# Editing a nanobody against a DUF2188 protein

Our target was a DUF2188 domain-containing protein from Hyphomicrobiales, possibly one domain of a longer chain: MGKNQHVVSHGERWAVKAEGDSQPLAVYKTQSEAWEKAKSIARKERTEALLHGRDGVIRARNTYGHDPRRVKG

The binder was a nanobody, numbered here sequentially, which began as: QVQLVESGGGLVQAGGSLRLSCTASGRTSDIAAMAWFRQAPGKERDRVSAIFLGLGLTWYHDSVKGRFTISRDNAKNTVYLQMNSLKPEDTAVYYCAASEGFGPGDEDDVDYWGQGTQVTVSS

Computed backbone of the complex, before any changes:
């Protein structure tokens, strides 16, 4: 079963973490790199990618099709 | 221009242990992460474990968590995979991988591959 992917800061770098997993599966120099990787994984697994700012606020959320309750525009 | 050389593979009975080594040579100063992948016959190559150099962070696939440990000699360009409590399903060719970015989240992030070392676990 696929898991949602979270982008969080780690010092001056950006980590991608599967939801519920404390270990990062990848770490990148830039937020943009981490975000693209998180979206790629979420798209393949039909889950969500969530981008957290350095302050912890979610700045973006992309959903790739496993939520049957979602109404698409 | 980085070369990765694996060693330590072999045949072992289930429940046994092996330690894989991967030494990087060449222009290694830009390597930011190293990882082990494995490919069993007829299957896609999957990431087993990764270490993010200089960050004190590691990653393990759920199927090996608690049994495998990735580590690095701080002064060396050598990464180890200690494989304990081996199972027949761990049988695969194991590949060392390195990336200049802080990947590799998957094969697409890998900049350099080793030639692989066979691990065979008999029951």
């Amino acid at each position: 079963m696929g898991k949602n992917q979270h982008v969080v800061s780690h010092g001056e770098r950006w980590a991608v973490k599967a939801e519920g997993d404390s270990q990062p599966l990848a770490v990148y120099k830039t937020q943009s790199e981490a975000w693209e990787k998180a979206k790629s994984i979420a798209r393949k697994e039909r889950t969500e990618a969530l981008l957290h700012g350095r302050d912890g606020v979610i700045r973006a959320r992309n959903t790739y099709g496993h939520d049957p309750r979602r109404v698409k525009g | 221009q980085v070369q990765l050389v694996e060693s330590g593979g072999g045949l072992v009975q289930a429940g046994g242990s092996l330690r894989l080594s991967c030494t990087a040579s060449g222009r290694t100063s830009d390597i930011a992460a190293m990882a082990w992948f494995r490919q069993a016959p007829g299957k896609e190559r999957d990431r087993v474990s990764a270490i993010f150099l200089g960050l004190g962070l590691t990653w393990y696939h759920d199927s090996v968590k608690g049994r495998f440990t990735i580590s690095r000699d701080n002064a060396k360009n050598t990464v180890y995979l200690q494989m304990n409590s081996l199972k027949p399903e761990d049988t695969a060719v194991y590949y060392c991988a390195a990336s200049e970015g802080f990947g590799p989240g998957d094969e697409d992030d890998v900049d350099y591959w080793g030639q692989g070392t066979q691990v065979t676990v008999s029951s």

The target's site combined a strand running from Leu25 to Tyr28 with a helix bearing Lys37 and Lys44. The binder's CDR2 and CDR3 loops met the strand, and CDR3 also reached the helix. Nothing was measured: every structure and binding effect was a computational prediction.

## Gly105→Val

In CDR3, Gly105 only grazed target Leu25, Ala26 and Tyr28. Valine here, compared with the starting design, produced tighter predicted binding, and this variant became the current lead.

Val105 packed against target Lys37, though binder Asp109 lost its hydrogen bond to target Tyr28. The added side chain probably buried surface that glycine could not reach.

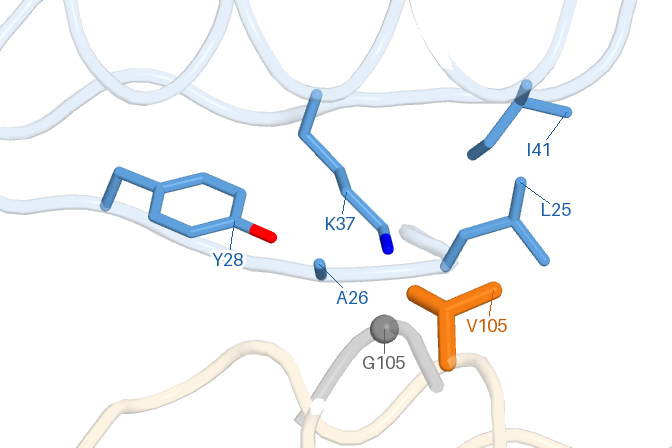
Gly105→Val, with the old residue gray, the new orange, and target Leu25, Ala26, Tyr28, Lys37 and Ile41 blue. Dashes in these pictures mark polar contacts in a single prediction; the discussion ignores those that don't recur across predictions.

## Ala32→Lys, Phe102→Tyr and Gly103→Ser

Ala32 in CDR1 had no lasting contact. In CDR3, Phe102 packed and paired backbones with target Val27, while Gly103 brushed the strand. Carrying these edits, the modelled complex appeared more stable than the current lead, and all were kept.

Tyr102 preserved those contacts, Lys32 stayed uninvolved, and Ser103 settled against target Tyr28. That packing may have helped, but no edit was tested alone.

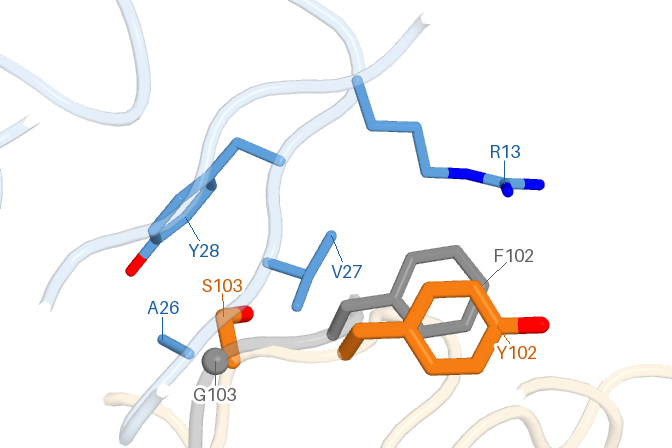
Phe102→Tyr and Gly103→Ser beside target Arg13, Ala26, Val27 and Tyr28.

## Ser99→Gly and Gly101→Thr

Neither CDR3 residue touched the target steadily. With both replaced, the binder was predicted to bind more tightly, and it became the current lead.

The new residues made no steady contact either. Elsewhere, binder Phe52 and Asp106 gained packing, while Arg47, Asp62 and Val105 lost contacts. The effect may have come indirectly, through loop shape.

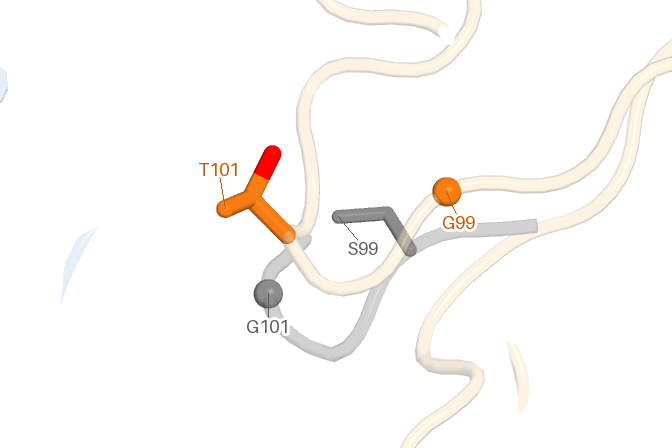
Ser99→Gly and Gly101→Thr, with no target residue near enough to draw.

## Thr58→Lys, Ser103→Asp and Asp108→Glu

Thr58 in CDR2 grazed target Gln23. In CDR3, Ser103 now only brushed the target's strand and Lys37, and Asp108 formed a salt bridge with target Lys44. This variant's predicted grip was far looser than before.

No reliable pose emerged. Placing a charge beside the largely nonpolar strand may have been costly, though any of the edits could have contributed.

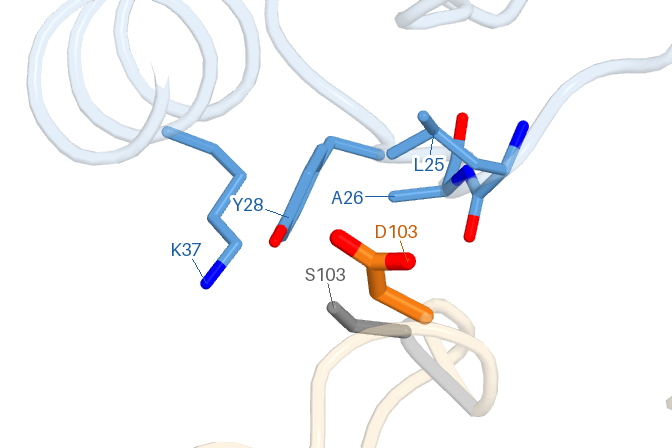
Ser103→Asp, laid onto the earlier pose, near target Leu25, Ala26, Tyr28 and Lys37.

## Pro104→Phe

Pro104 in CDR3 lightly touched target Leu25. Once phenylalanine was introduced, the computed interaction weakened sharply.

Phe104 did pack against Leu25, but binder Asp108 lost its bridge to target Lys44, and Asp106 its packing with target Lys37. Proline's rigidity perhaps held those acidic residues in place.

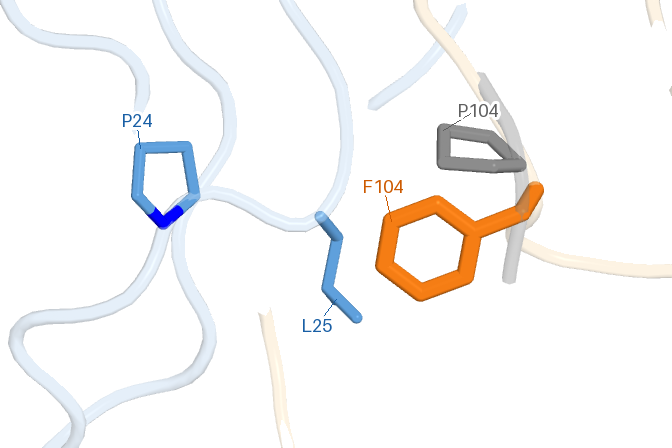
Pro104→Phe beside target Pro24 and Leu25.

## Asp106→Glu

Asp106 in CDR3 lay against target Lys37 and formed salt bridges with it and Lys44. My read on the prediction for glutamate: probably no real difference in affinity, so the current lead stayed.

Glu106 kept the Lys44 bridge and traded Lys37 for packing against target Ile41. The exchange apparently balanced out.

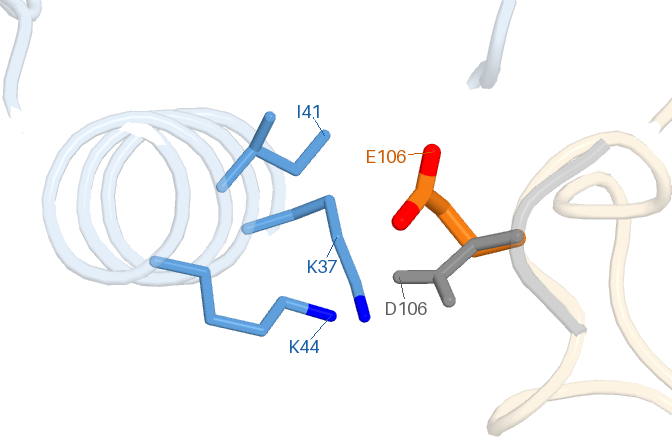
Asp106→Glu among target Lys37, Ile41 and Lys44.

## Leu57→Thr and Asp109→Ile

Leu57 in CDR2 rested on target His10, and Asp109 in CDR3 paired with target Lys37. These edits, compared with the current lead, produced far looser predicted binding.

The binder could not be placed with confidence. Shrinking a nonpolar side chain and removing a complementary charge were both plausible causes.

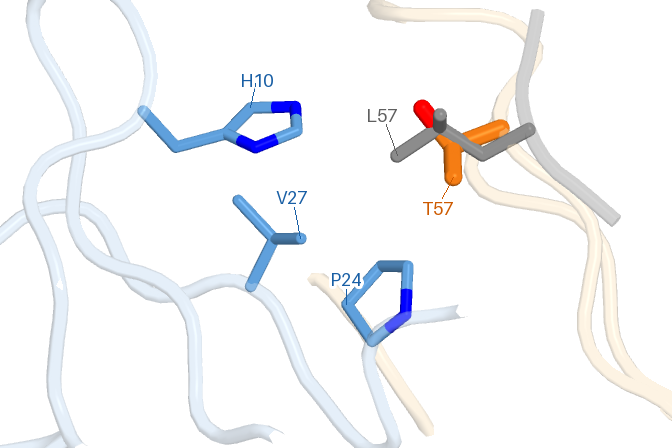
Leu57→Thr near target His10, Pro24 and Val27.

## Trp59→Gln and Asp106→Glu

Trp59 in CDR2 covered target Gln23 and Leu25, while Asp106 engaged the helix lysines. Carrying both edits, the modelled complex appeared much less stable than the current lead.

Its pose was uncertain. Since Asp106→Glu alone had been neutral, losing tryptophan's broad ring was the likelier cause.

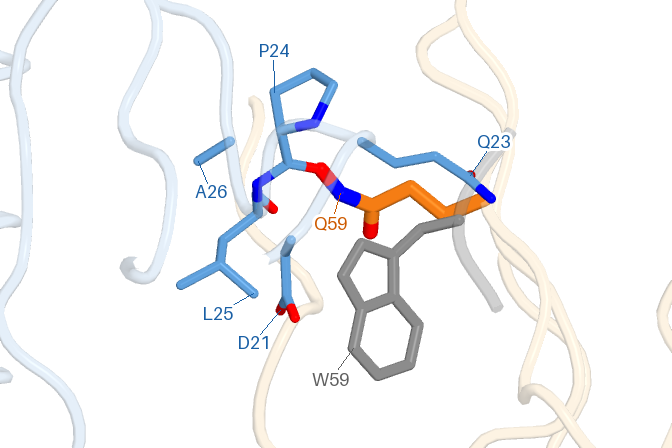
Trp59→Gln beside target Gln23, Pro24 and Leu25.

## Val105→Gly

In the current lead, Val105 leaned on target Leu25. With glycine restored, the binder was predicted to bind far more loosely.

Gly105 held no steady contact. This supported the idea that valine supplied useful packing, and perhaps also restrained the loop.

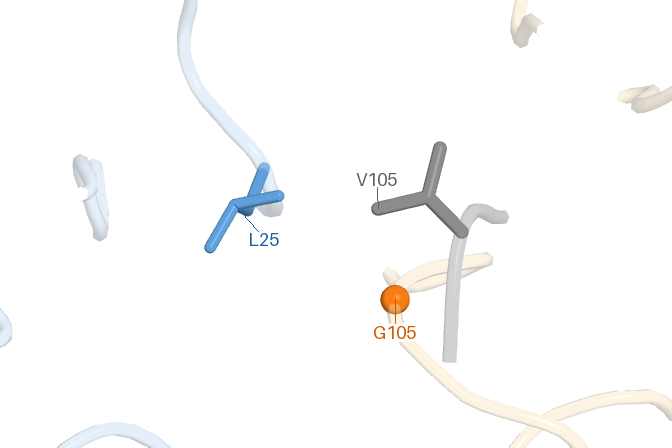
Val105→Gly next to target Leu25.

## Phe52→Leu

Phe52 in CDR2 spanned target Leu25, Ala26 and Val27. The leucine variant's computed grip was much looser than before.

Leu52 reached only Val27, and a new salt bridge from binder Asp62 to target Lys3 did not compensate. The flat ring seemingly covered this strand better than a smaller, branched side chain.

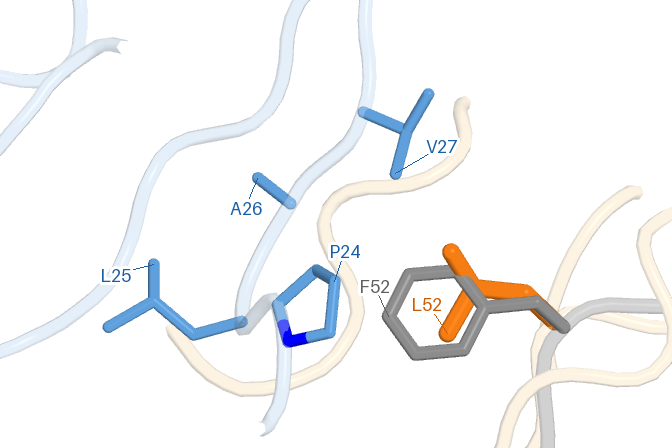
Phe52→Leu against target Pro24, Leu25, Ala26 and Val27.

## Leu55→Phe and Asp108→Tyr

Leu55 in CDR2 touched target Val27, and Asp108 paired with target Lys44. Once both aromatics were introduced, the predicted interaction weakened greatly.

Phe55 added packing with target Arg13, but Tyr108 made no steady contact, and binder Tyr102 lost its backbone hydrogen bond to Val27. The lost polar contacts probably outweighed the extra packing.

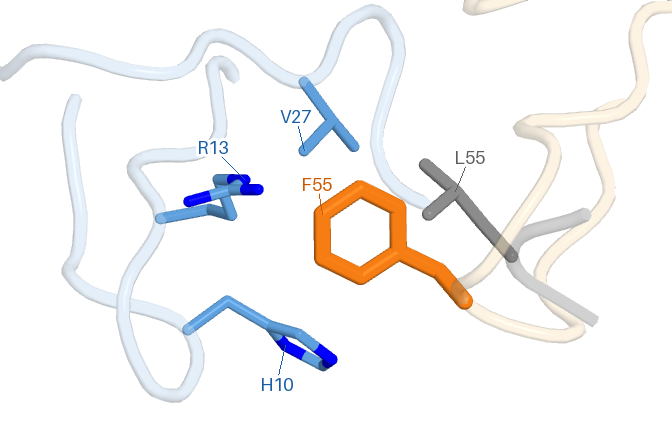
Leu55→Phe near target His10, Arg13 and Val27.

## Thr58→Arg, Trp59→Phe and Tyr102→Ile

Thr58 grazed target Gln23, Trp59 covered target Gln23 and Leu25, and Tyr102 held target Val27. My read on this prediction: probably a large loss in affinity.

Arg58 and Phe59 kept their predecessors' partners, whereas Ile102 shifted to target Tyr28 and lost the backbone bond. That shift was a plausible cause, as was the smaller ring at 59.

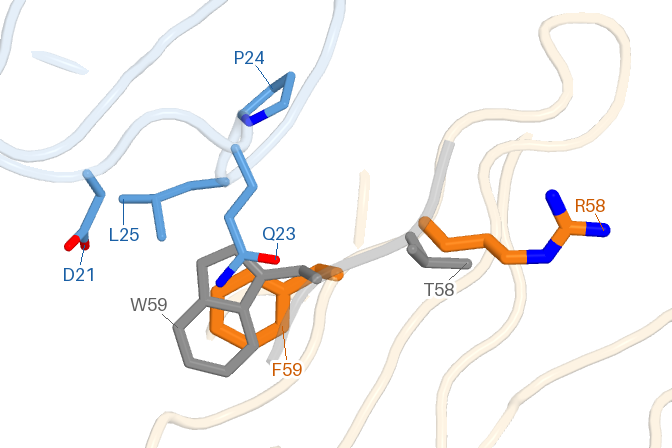
Trp59→Phe and Thr58→Arg beside target Asp21, Gln23, Pro24 and Leu25.

## Leu57→His, Trp59→His and Asp106→Tyr

Leu57 met target His10, Trp59 met target Gln23 and Leu25, and Asp106 met the helix lysines. Against the current lead, these replacements produced far looser computed binding.

There was no dependable pose to inspect. A more polar CDR2 and a less acidic CDR3 could each have hurt.

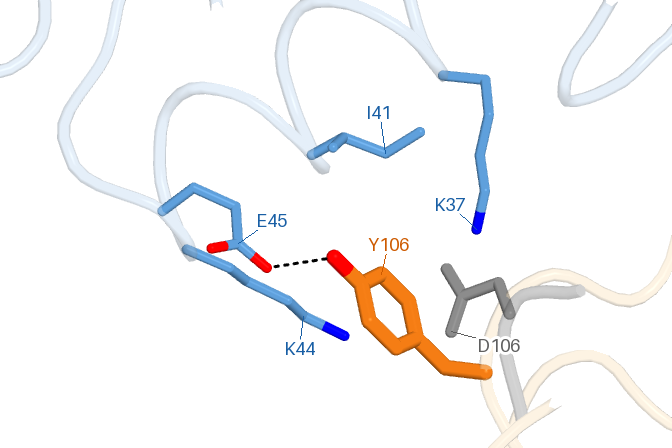
Asp106→Tyr near target Lys37, Ile41, Lys44 and Glu45.

## Leu55→Val and Tyr102→Phe

Both original residues packed against target Val27, with Tyr102 also bonding to its backbone. With this pair of edits, the predicted complex appeared far less stable than the current lead.

No trustworthy pose was found. Phenylalanine at 102 had made the same contacts earlier, which cast some suspicion on the shorter Val55 without isolating it.

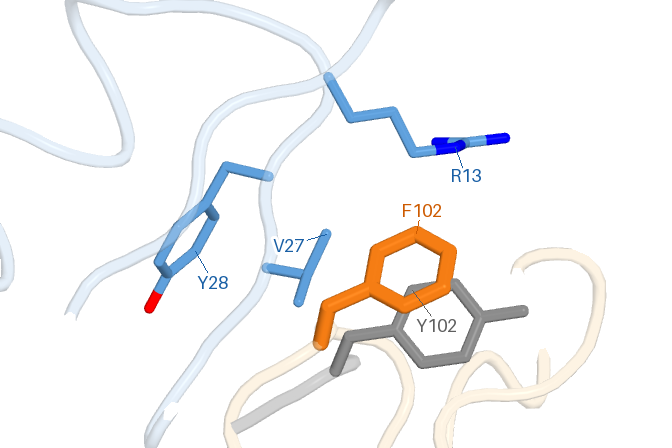
Tyr102→Phe beside target Arg13, Val27 and Tyr28.

## Ile31→Thr and Phe52→Leu

Ile31 in CDR1 had no lasting contact, while Phe52 lay across the target strand. With both edited, the binder was expected to bind much more loosely.

Thr31 remained uninvolved, Leu52 merely brushed target Val27, and binder Leu57, Trp59 and Tyr60 lost contacts. Phe52→Leu had been costly alone, so it probably sufficed to explain this.

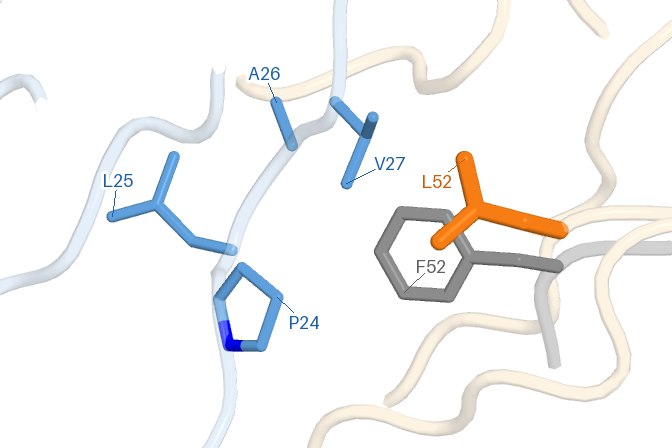
Phe52→Leu with target Pro24, Leu25, Ala26 and Val27.

## Thr58→Ile, Tyr102→Thr and Ser103→Glu

Thr58 and Ser103 touched the target only lightly, while Tyr102 held target Val27. This variant's modelled grip was far looser than before.

Ile58 still grazed target Gln23, and Glu103 packed against target Ala26 and Val27. However, Thr102 lost the backbone bond, and binder Phe52 and Val105 lost packing, suggesting a disturbed fit along the strand.

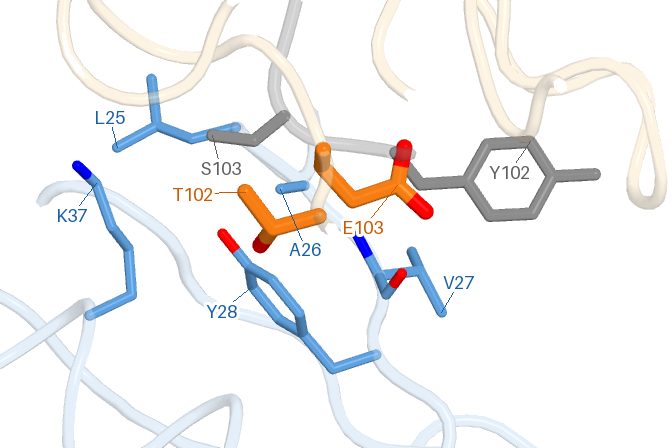
Ser103→Glu and Tyr102→Thr near target Leu25 through Tyr28 and Lys37.

## Asp108→Trp

Asp108 offered its negative charge to target Lys44. Once tryptophan took its place, the predicted interaction weakened severely.

Trp108 found no steady partner, and binder Phe52 and Asp106 lost packing. Both the missing salt bridge and the added bulk may have mattered.

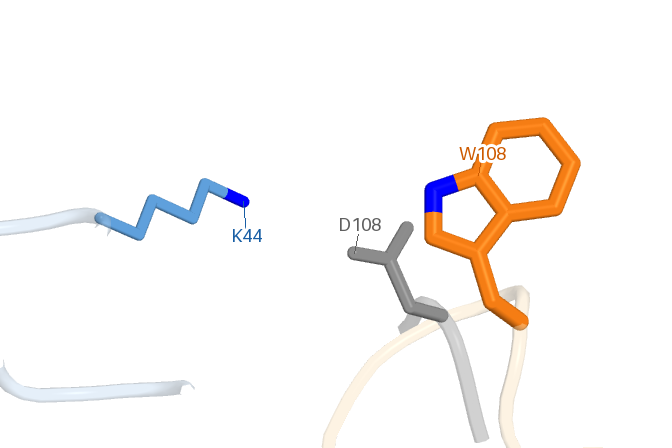
Asp108→Trp near target Lys44.

## What this target wanted

The best design carried Ala32→Lys, Ser99→Gly, Gly101→Thr, Phe102→Tyr, Gly103→Ser and Gly105→Val. It had a confidently modelled interface and was predicted to bind far better than the start: QVQLVESGGGLVQAGGSLRLSCTASGRTSDIKAMAWFRQAPGKERDRVSAIFLGLGLTWYHDSVKGRFTISRDNAKNTVYLQMNSLKPEDTAVYYCAAGETYSPVDEDDVDYWGQGTQVTVSS

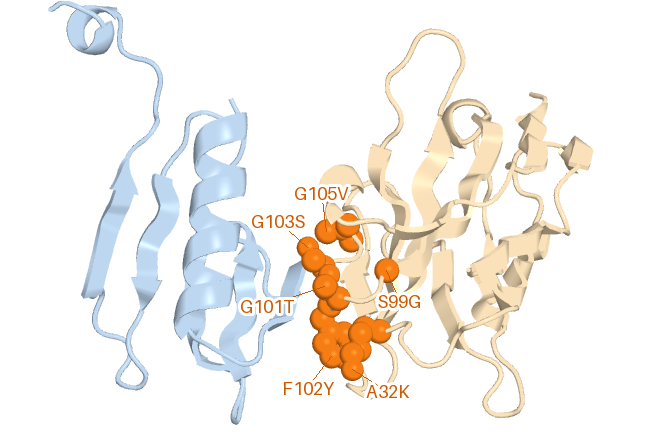
The final complex, with the target pale blue, the binder pale orange and the changed side chains as orange spheres.

Along the target's strand and nearby His10, the predictions favored nonpolar cover from the binder: aromatic rings at 52 and 59, leucines at 55 and 57, and valine at 105. They also favored an aromatic residue at 102 whose backbone paired with target Val27. The evidence was most direct for Phe52 and Val105, since the others were only edited in combination.

Facing target Lys37 and Lys44, they favored acidic binder residues at 106, 108 and 109, with either aspartate or glutamate at 106. Pro104 and the Gly99 and Thr101 pair were preferred too, probably for loop shape.

The predictions argued against shrinking the nonpolar side chains, replacing the acids with bulky neutral residues and, less certainly, putting an acid at 103. Variants that gained packing while giving up the Val27 backbone bond or binder Asp108's salt bridge were consistently predicted to bind worse.